The binder covers a patch of strands and loops on ThiS, a thiamine biosynthesis protein from Desulfovibrionaceae, where leucines and other nonpolar side chains lie among polar and charged ones. It is a helical minibinder of 91 residues.

Target sequence: MVIVHLEPDGKTIEIPNVRSVLAVLNRLKLRSTMALVARDGELLTADRKLSNGDTLLVRKVTSAG

Starting binder: SESELEEMIKFIMRLAARSERKGKLEKFAKQVYKFFSKQPNGKKLFKRFIKKAKKILSDKEKKLFKKLLKYFKEYLRENGDEELLKEVEEQ

This is the structural model for those sequences.
Amino acid sequence: MVIVHLEPDGKTIEIPNVRSVLAVLNRLKLRSTMALVARDGELLTADRKLSNGDTLLVRKVTSAG
Amino acid sequence: SESELEEMIKFIMRLAARSERKGKLEKFAKQVYKFFSKQPNGKKLFKRFIKKAKKILSDKEKKLFKKLLKYFKEYLRENGDEELLKEVEEQ
């Protein structure tokens, strides 16, 4: 279970059975070039692995374009 | 687009402030650069990010941004990217 705080949406989503940032982005239907992902203030690239209980901040960057 | 770039800048600066409070700003700067380096046309996007940040950030935010720039320049120097380093320094 990974917890995602989405911006600018202001939503919190729980995503089961994901082990990487890329998997989270795929579930959210976001390309890695169109989102910034952070964990505990650290920016993560799509290849980074995630642990159960991780909390992510995901900022979408294509919605205003 | 310019609005997407502004949103990206504000998000990065918010995280930079958090990283500075934790004493991890240098590591954060490397993470920011690595993010841009993995983008299509990443060097161009990085230059646009720096130029736009200087235009839109408040005086308080600019102090923090100058610290980020110091680390970006150090990392560019270490990697031997002299052309991008010169362009960043000419800001």

Every structure here is predicted, and every verdict on binding is computed from those structures rather than measured. Each candidate modifies the baseline, the best design so far.

## Position 7

Binder E7, in helix 1, forms a salt bridge with target R59. What follows from E7->Q?

Affinity is expected to hold steady, and E7 stays. Glutamine hydrogen-bonds to the same arginine, perhaps compensating for the lost charge pair.

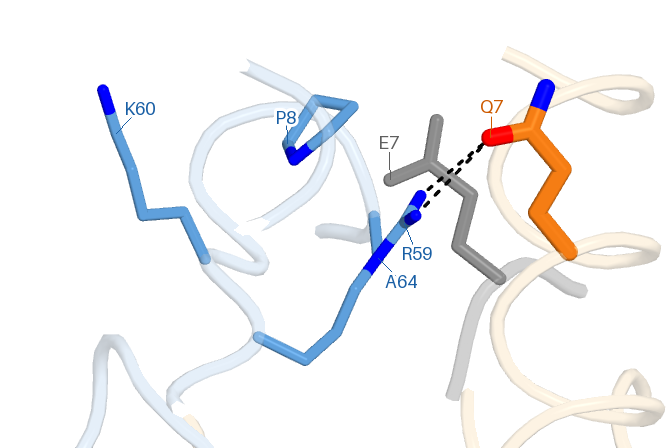
E7->Q, with the old side chain gray, the new one orange, and target P8, R59, K60 and A64 blue. Dashes in these pictures mark polar contacts in a single prediction; the text counts only contacts that most of the models share.

## Position 3

Binder S3 has no lasting contact with the target. Does S3->R matter?

No real change in affinity is expected, so the baseline stands. Arginine finds no steady partner either, although binder S1 gains a backbone hydrogen bond with target A64.

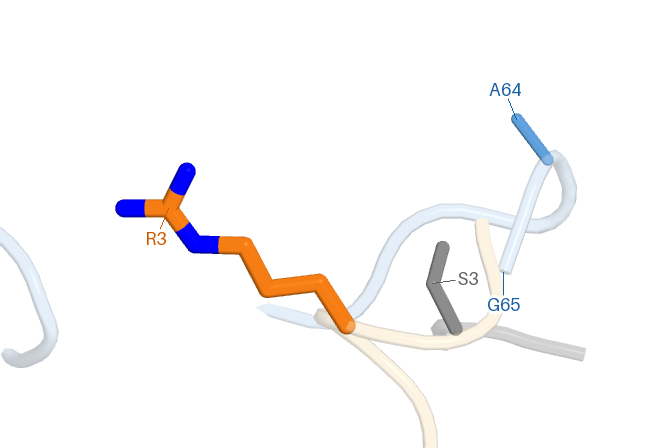
S3->R beside target A64 and G65.

## Positions 3 and 31

In helix 2, binder Q31 hydrogen-bonds to target E42 and the backbone of target L43. What if Q31->N accompanies S3->R?

The pair is expected to enhance affinity and becomes the baseline. N31 keeps the backbone bond and rests against both target residues, while R3 grazes target T62. Since S3->R alone was neutral, the shorter amide's fit probably matters most, though the two may cooperate.

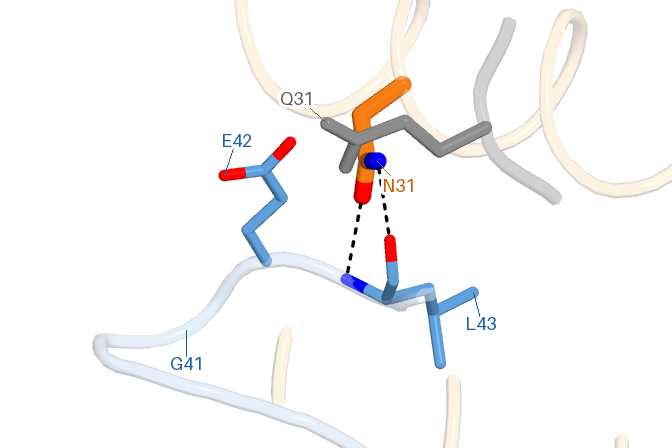
Q31->N with target G41, E42 and L43.

## Position 39

Binder loop residue Q39 now only brushes target T45. How does Q39->L fare?

Expected affinity is much the same, and glutamine remains. Leucine makes no consistent contact, suggesting that this position contributes little.

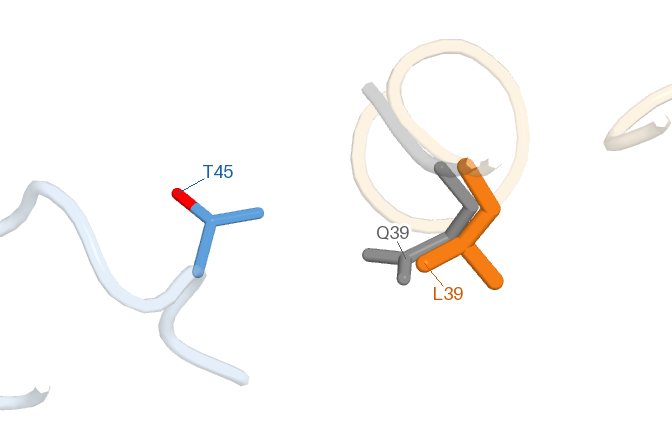
Q39->L near target T45.

## Position 31

Binder N31 lies against target E42 and L43, bonding to the latter's backbone. What does N31->H do?

This replacement is expected to reduce affinity and is dropped. Histidine keeps its hold on target L43 but loses E42, and the binder shifts, gaining contacts along helix 1. The ring may be too bulky to sit as asparagine does.

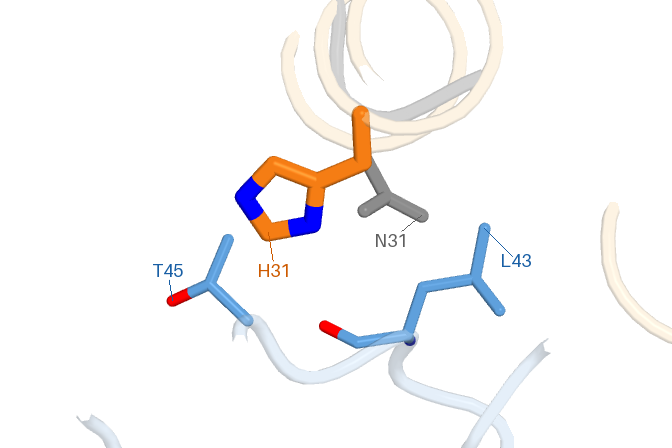
N31->H near target L43 and T45, with the old binder overlaid on the new pose.

## Position 28

Binder F28, in helix 2, just reaches target G41. What comes of F28->M?

The candidate is expected to match the baseline's affinity, so F28 stays. Methionine leans on target L43, and binder R18 gains a salt bridge with target D40. One large hydrophobic side chain apparently substitutes for another.

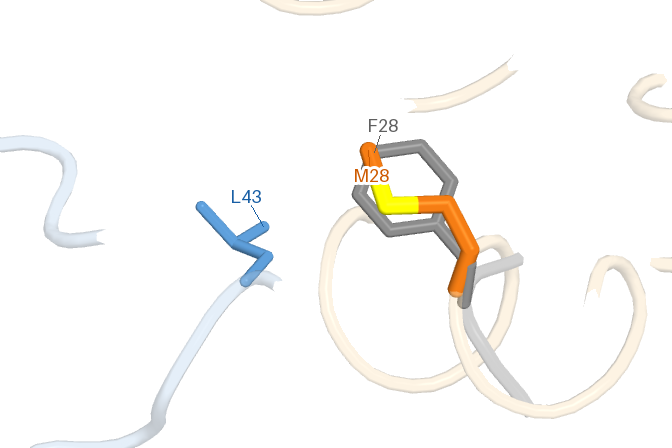
F28->M near target L43, with the old binder overlaid on the new pose.

## Positions 11 and 31

Binder F11 spans target L36, A38, L43, L57 and R59, while binder N31 meets target E42 and L43. What happens with F11->L plus N31->L?

Together they are expected to reduce affinity, and neither is kept. L11 no longer reaches target A38 or L43, and L31 loses the backbone hydrogen bond and the E42 contact. Less nonpolar coverage, the missing bond or both could be responsible.

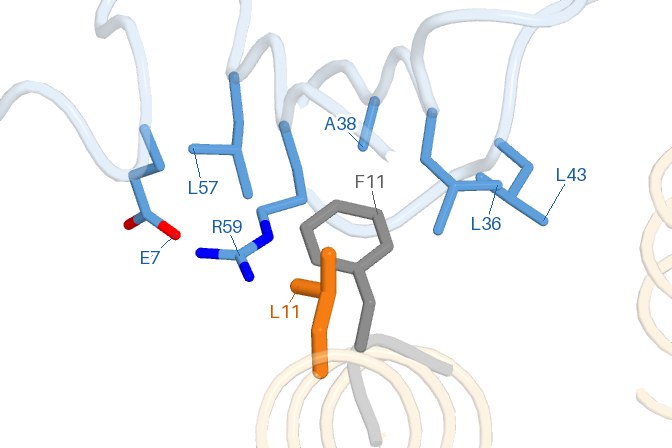
F11->L among target E7, L36, A38, L43, L57 and R59.

## Position 1

Binder S1 skims the target's tail, T62 to G65. Does S1->E make a difference?

Predicted affinity hardly moves, and serine is retained. Glutamate settles on no target residue, plausibly because chain ends are mobile.

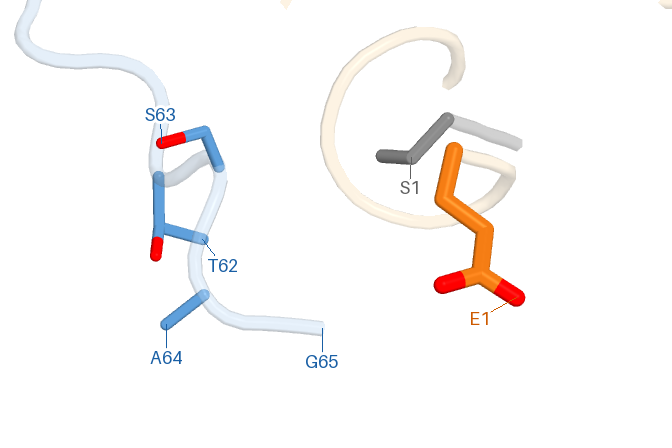
S1->E alongside target T62, S63, A64 and G65.

## Position 8

Binder M8, in helix 1, rests on target L36. What is the effect of M8->K?

Lysine is expected to enhance affinity greatly, and it joins the baseline. It contacts both target L36 and V61. Its hydrocarbon stem may cover them while its charged tip stays near water or polar groups. Yet M8 also reached V61 in candidates that were no better, so that contact cannot explain the whole gain.

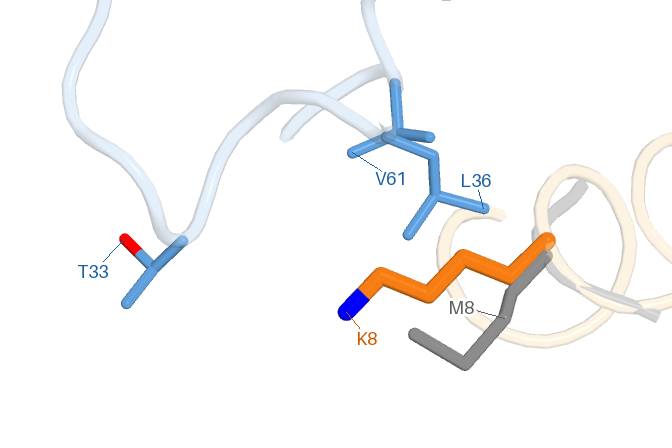
M8->K with target T33, L36 and V61.

## Position 34

Binder K34, in helix 2, lacks a regular partner on the target. What about K34->R?

Affinity is expected to stay level, and the baseline is unchanged. Arginine preserves the charge and is equally unengaged, which probably explains the result.

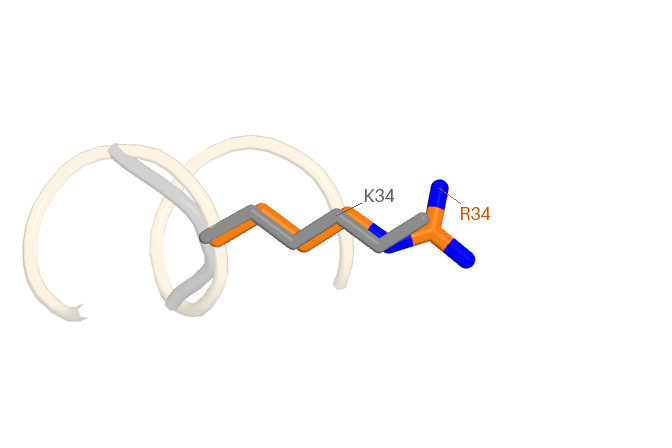
K34->R, with no target residue near enough to draw.

## Position 7 again

Binder E7 now lies against target V61 and T62, hydrogen-bonding to the threonine's side chain and backbone. How does E7->Q fare in this setting?

This time it is expected to enhance affinity and is carried forward. Q7 retains the V61 contact and backbone bond, while binder R3 gains target S63 and G65, and binder E4 gains target T62. With no salt bridge left to sacrifice, a neutral amide may suit this uncharged tail better.

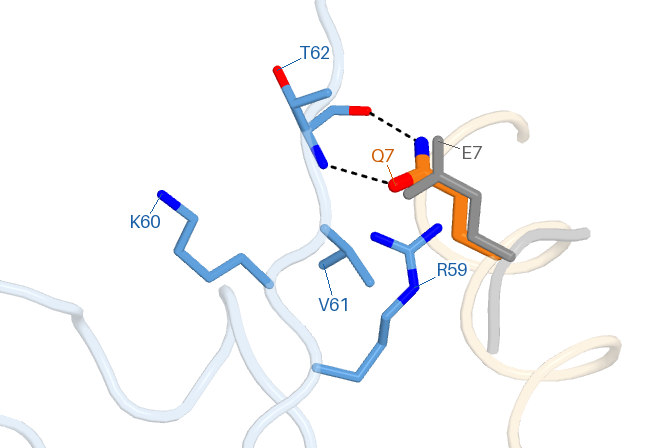
E7->Q beside target R59, K60, V61 and T62.

## Position 28 again

Binder F28 still makes only glancing contact with target G41. What does F28->N bring?

It is expected to reduce affinity sharply and is discarded. Asparagine grazes the same glycine, while binder F35 loses target L44 and helix 1 gains some contacts. These changes hardly explain so large a drop; phenylalanine may instead support the binder's own helix packing, as methionine presumably can.

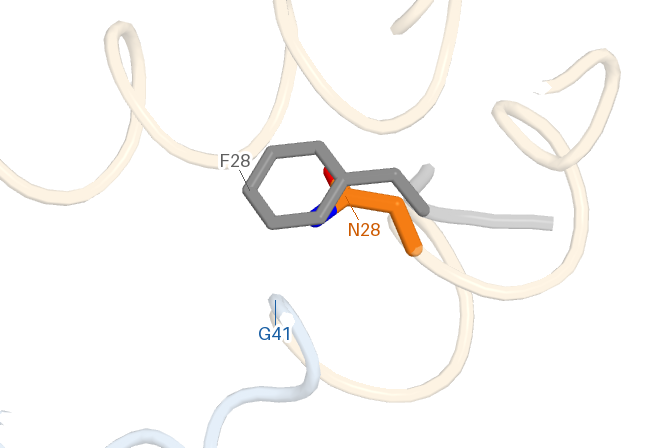
F28->N near target G41.

## Position 15

Binder L15, in helix 1, nestles against target A38 and L43. What results from L15->G?

A large reduction in affinity is expected, so leucine stays. Glycine loses both contacts, and although binder F11 picks them up, binder K8 and I12 lose contacts of their own. Removing the side chain probably leaves a cavity and loosens the helix.

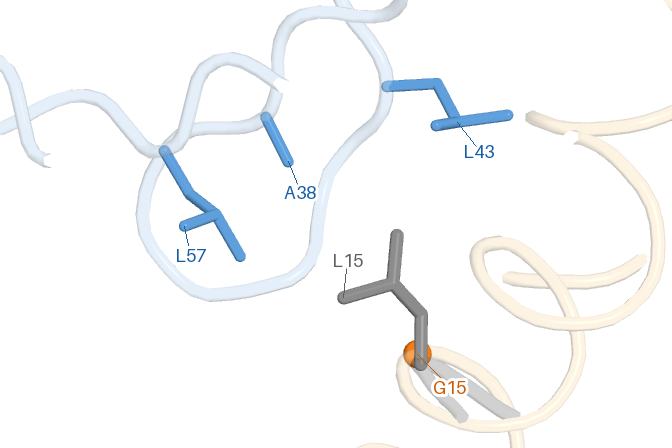
L15->G with target A38, L43 and L57.

## Positions 18 and 28

Binder R18 lightly touches target L57, as binder F28 does target G41. How do R18->E and F28->N behave together?

The combination is expected to reduce affinity and is set aside. E18 approaches the like-charged target D40. Despite new salt bridges elsewhere, binder N31 loses target E42 and binder F35 loses target L44. Its earlier showing makes F28->N the likelier cause.

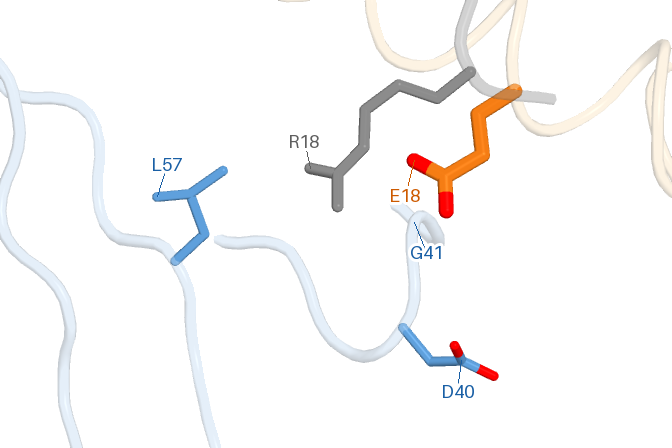
R18->E near target D40, G41 and L57.

## Position 18

What if R18->E is made alone, replacing the binder arginine that brushes target L57?

Expected affinity is essentially unaltered, and R18 remains. Glutamate has no persistent target contact here, supporting the inference that F28->N caused the pair's decline.

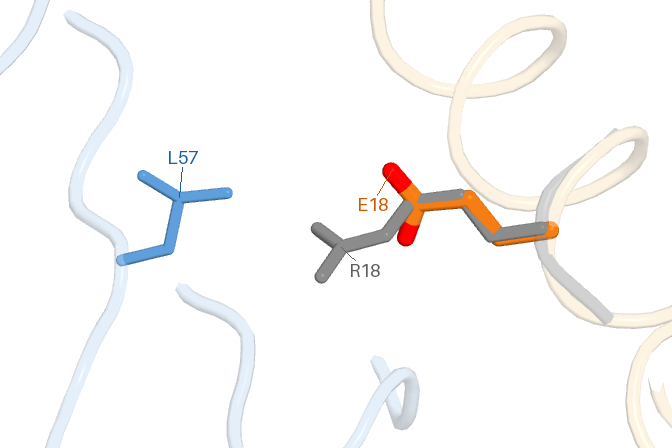
R18->E beside target L57.

## Position 35

Binder F35, in helix 2, covers target L36, L43, L44 and T45. What does F35->Y change?

Little is expected to change in affinity, and the baseline keeps F35. Tyrosine covers the same residues, suggesting that the ring does the work and the hydroxyl is merely tolerated.

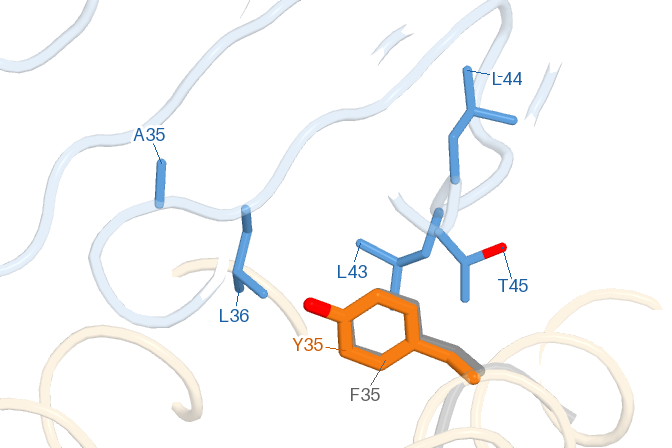
F35->Y among target A35, L36, L43, L44 and T45.

## Position 15 again

Binder L15 sits on target A38 and L43. What happens with L15->W?

Tryptophan is expected to reduce affinity severely and is rejected. It touches target A38, G41 and L57 but gives up L43, and binder I12 loses target L36. The broad ring probably cannot fit where leucine does.

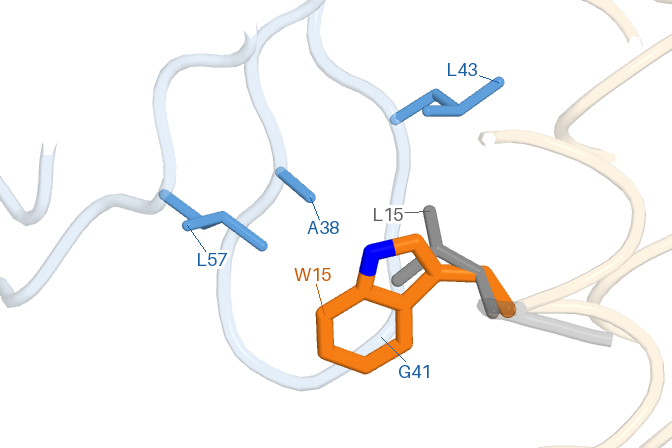
L15->W with target A38, G41, L43 and L57.

## What the surface favors

The best design carries S3->R, E7->Q, M8->K and Q31->N, which together are expected to enhance affinity greatly over the start.

Final binder: SERELEQKIKFIMRLAARSERKGKLEKFAKNVYKFFSKQPNGKKLFKRFIKKAKKILSDKEKKLFKKLLKYFKEYLRENGDEELLKEVEEQ

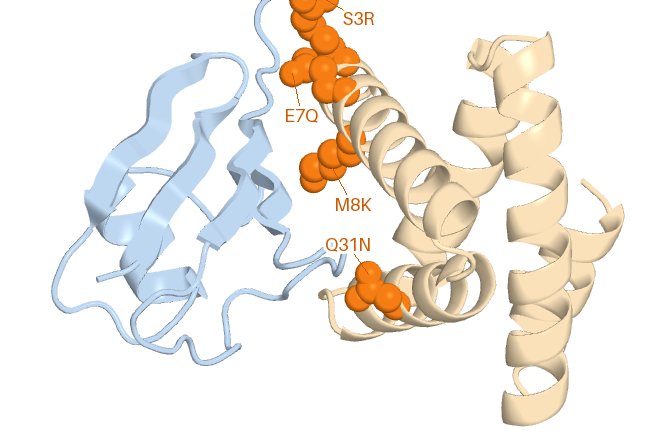
The final complex, with the target pale blue, the binder pale orange and side chains that differ from the start as orange spheres.

The predictions favor a well-fitted hydrophobic center, with binder F11, I12, L15 and F35 covering target L36, A38, L43 and L57. Position 15 prefers leucine's intermediate size, and position 35 accepts phenylalanine or tyrosine. The case for F11 is less certain, since it was never replaced alone.

Around that center, they favor polar side chains that reach the target's backbone: in the final model, binder K8 hydrogen-bonds to target T33, binder Q7 to target T62, and the compact binder N31 to target L43. Replacements at binder positions 1, 18, 34 and 39 make little predicted difference. The predictions argue against glycine or tryptophan at 15, histidine at 31, and a small polar residue at 28, where a large hydrophobic side chain seems necessary even though it scarcely meets the target.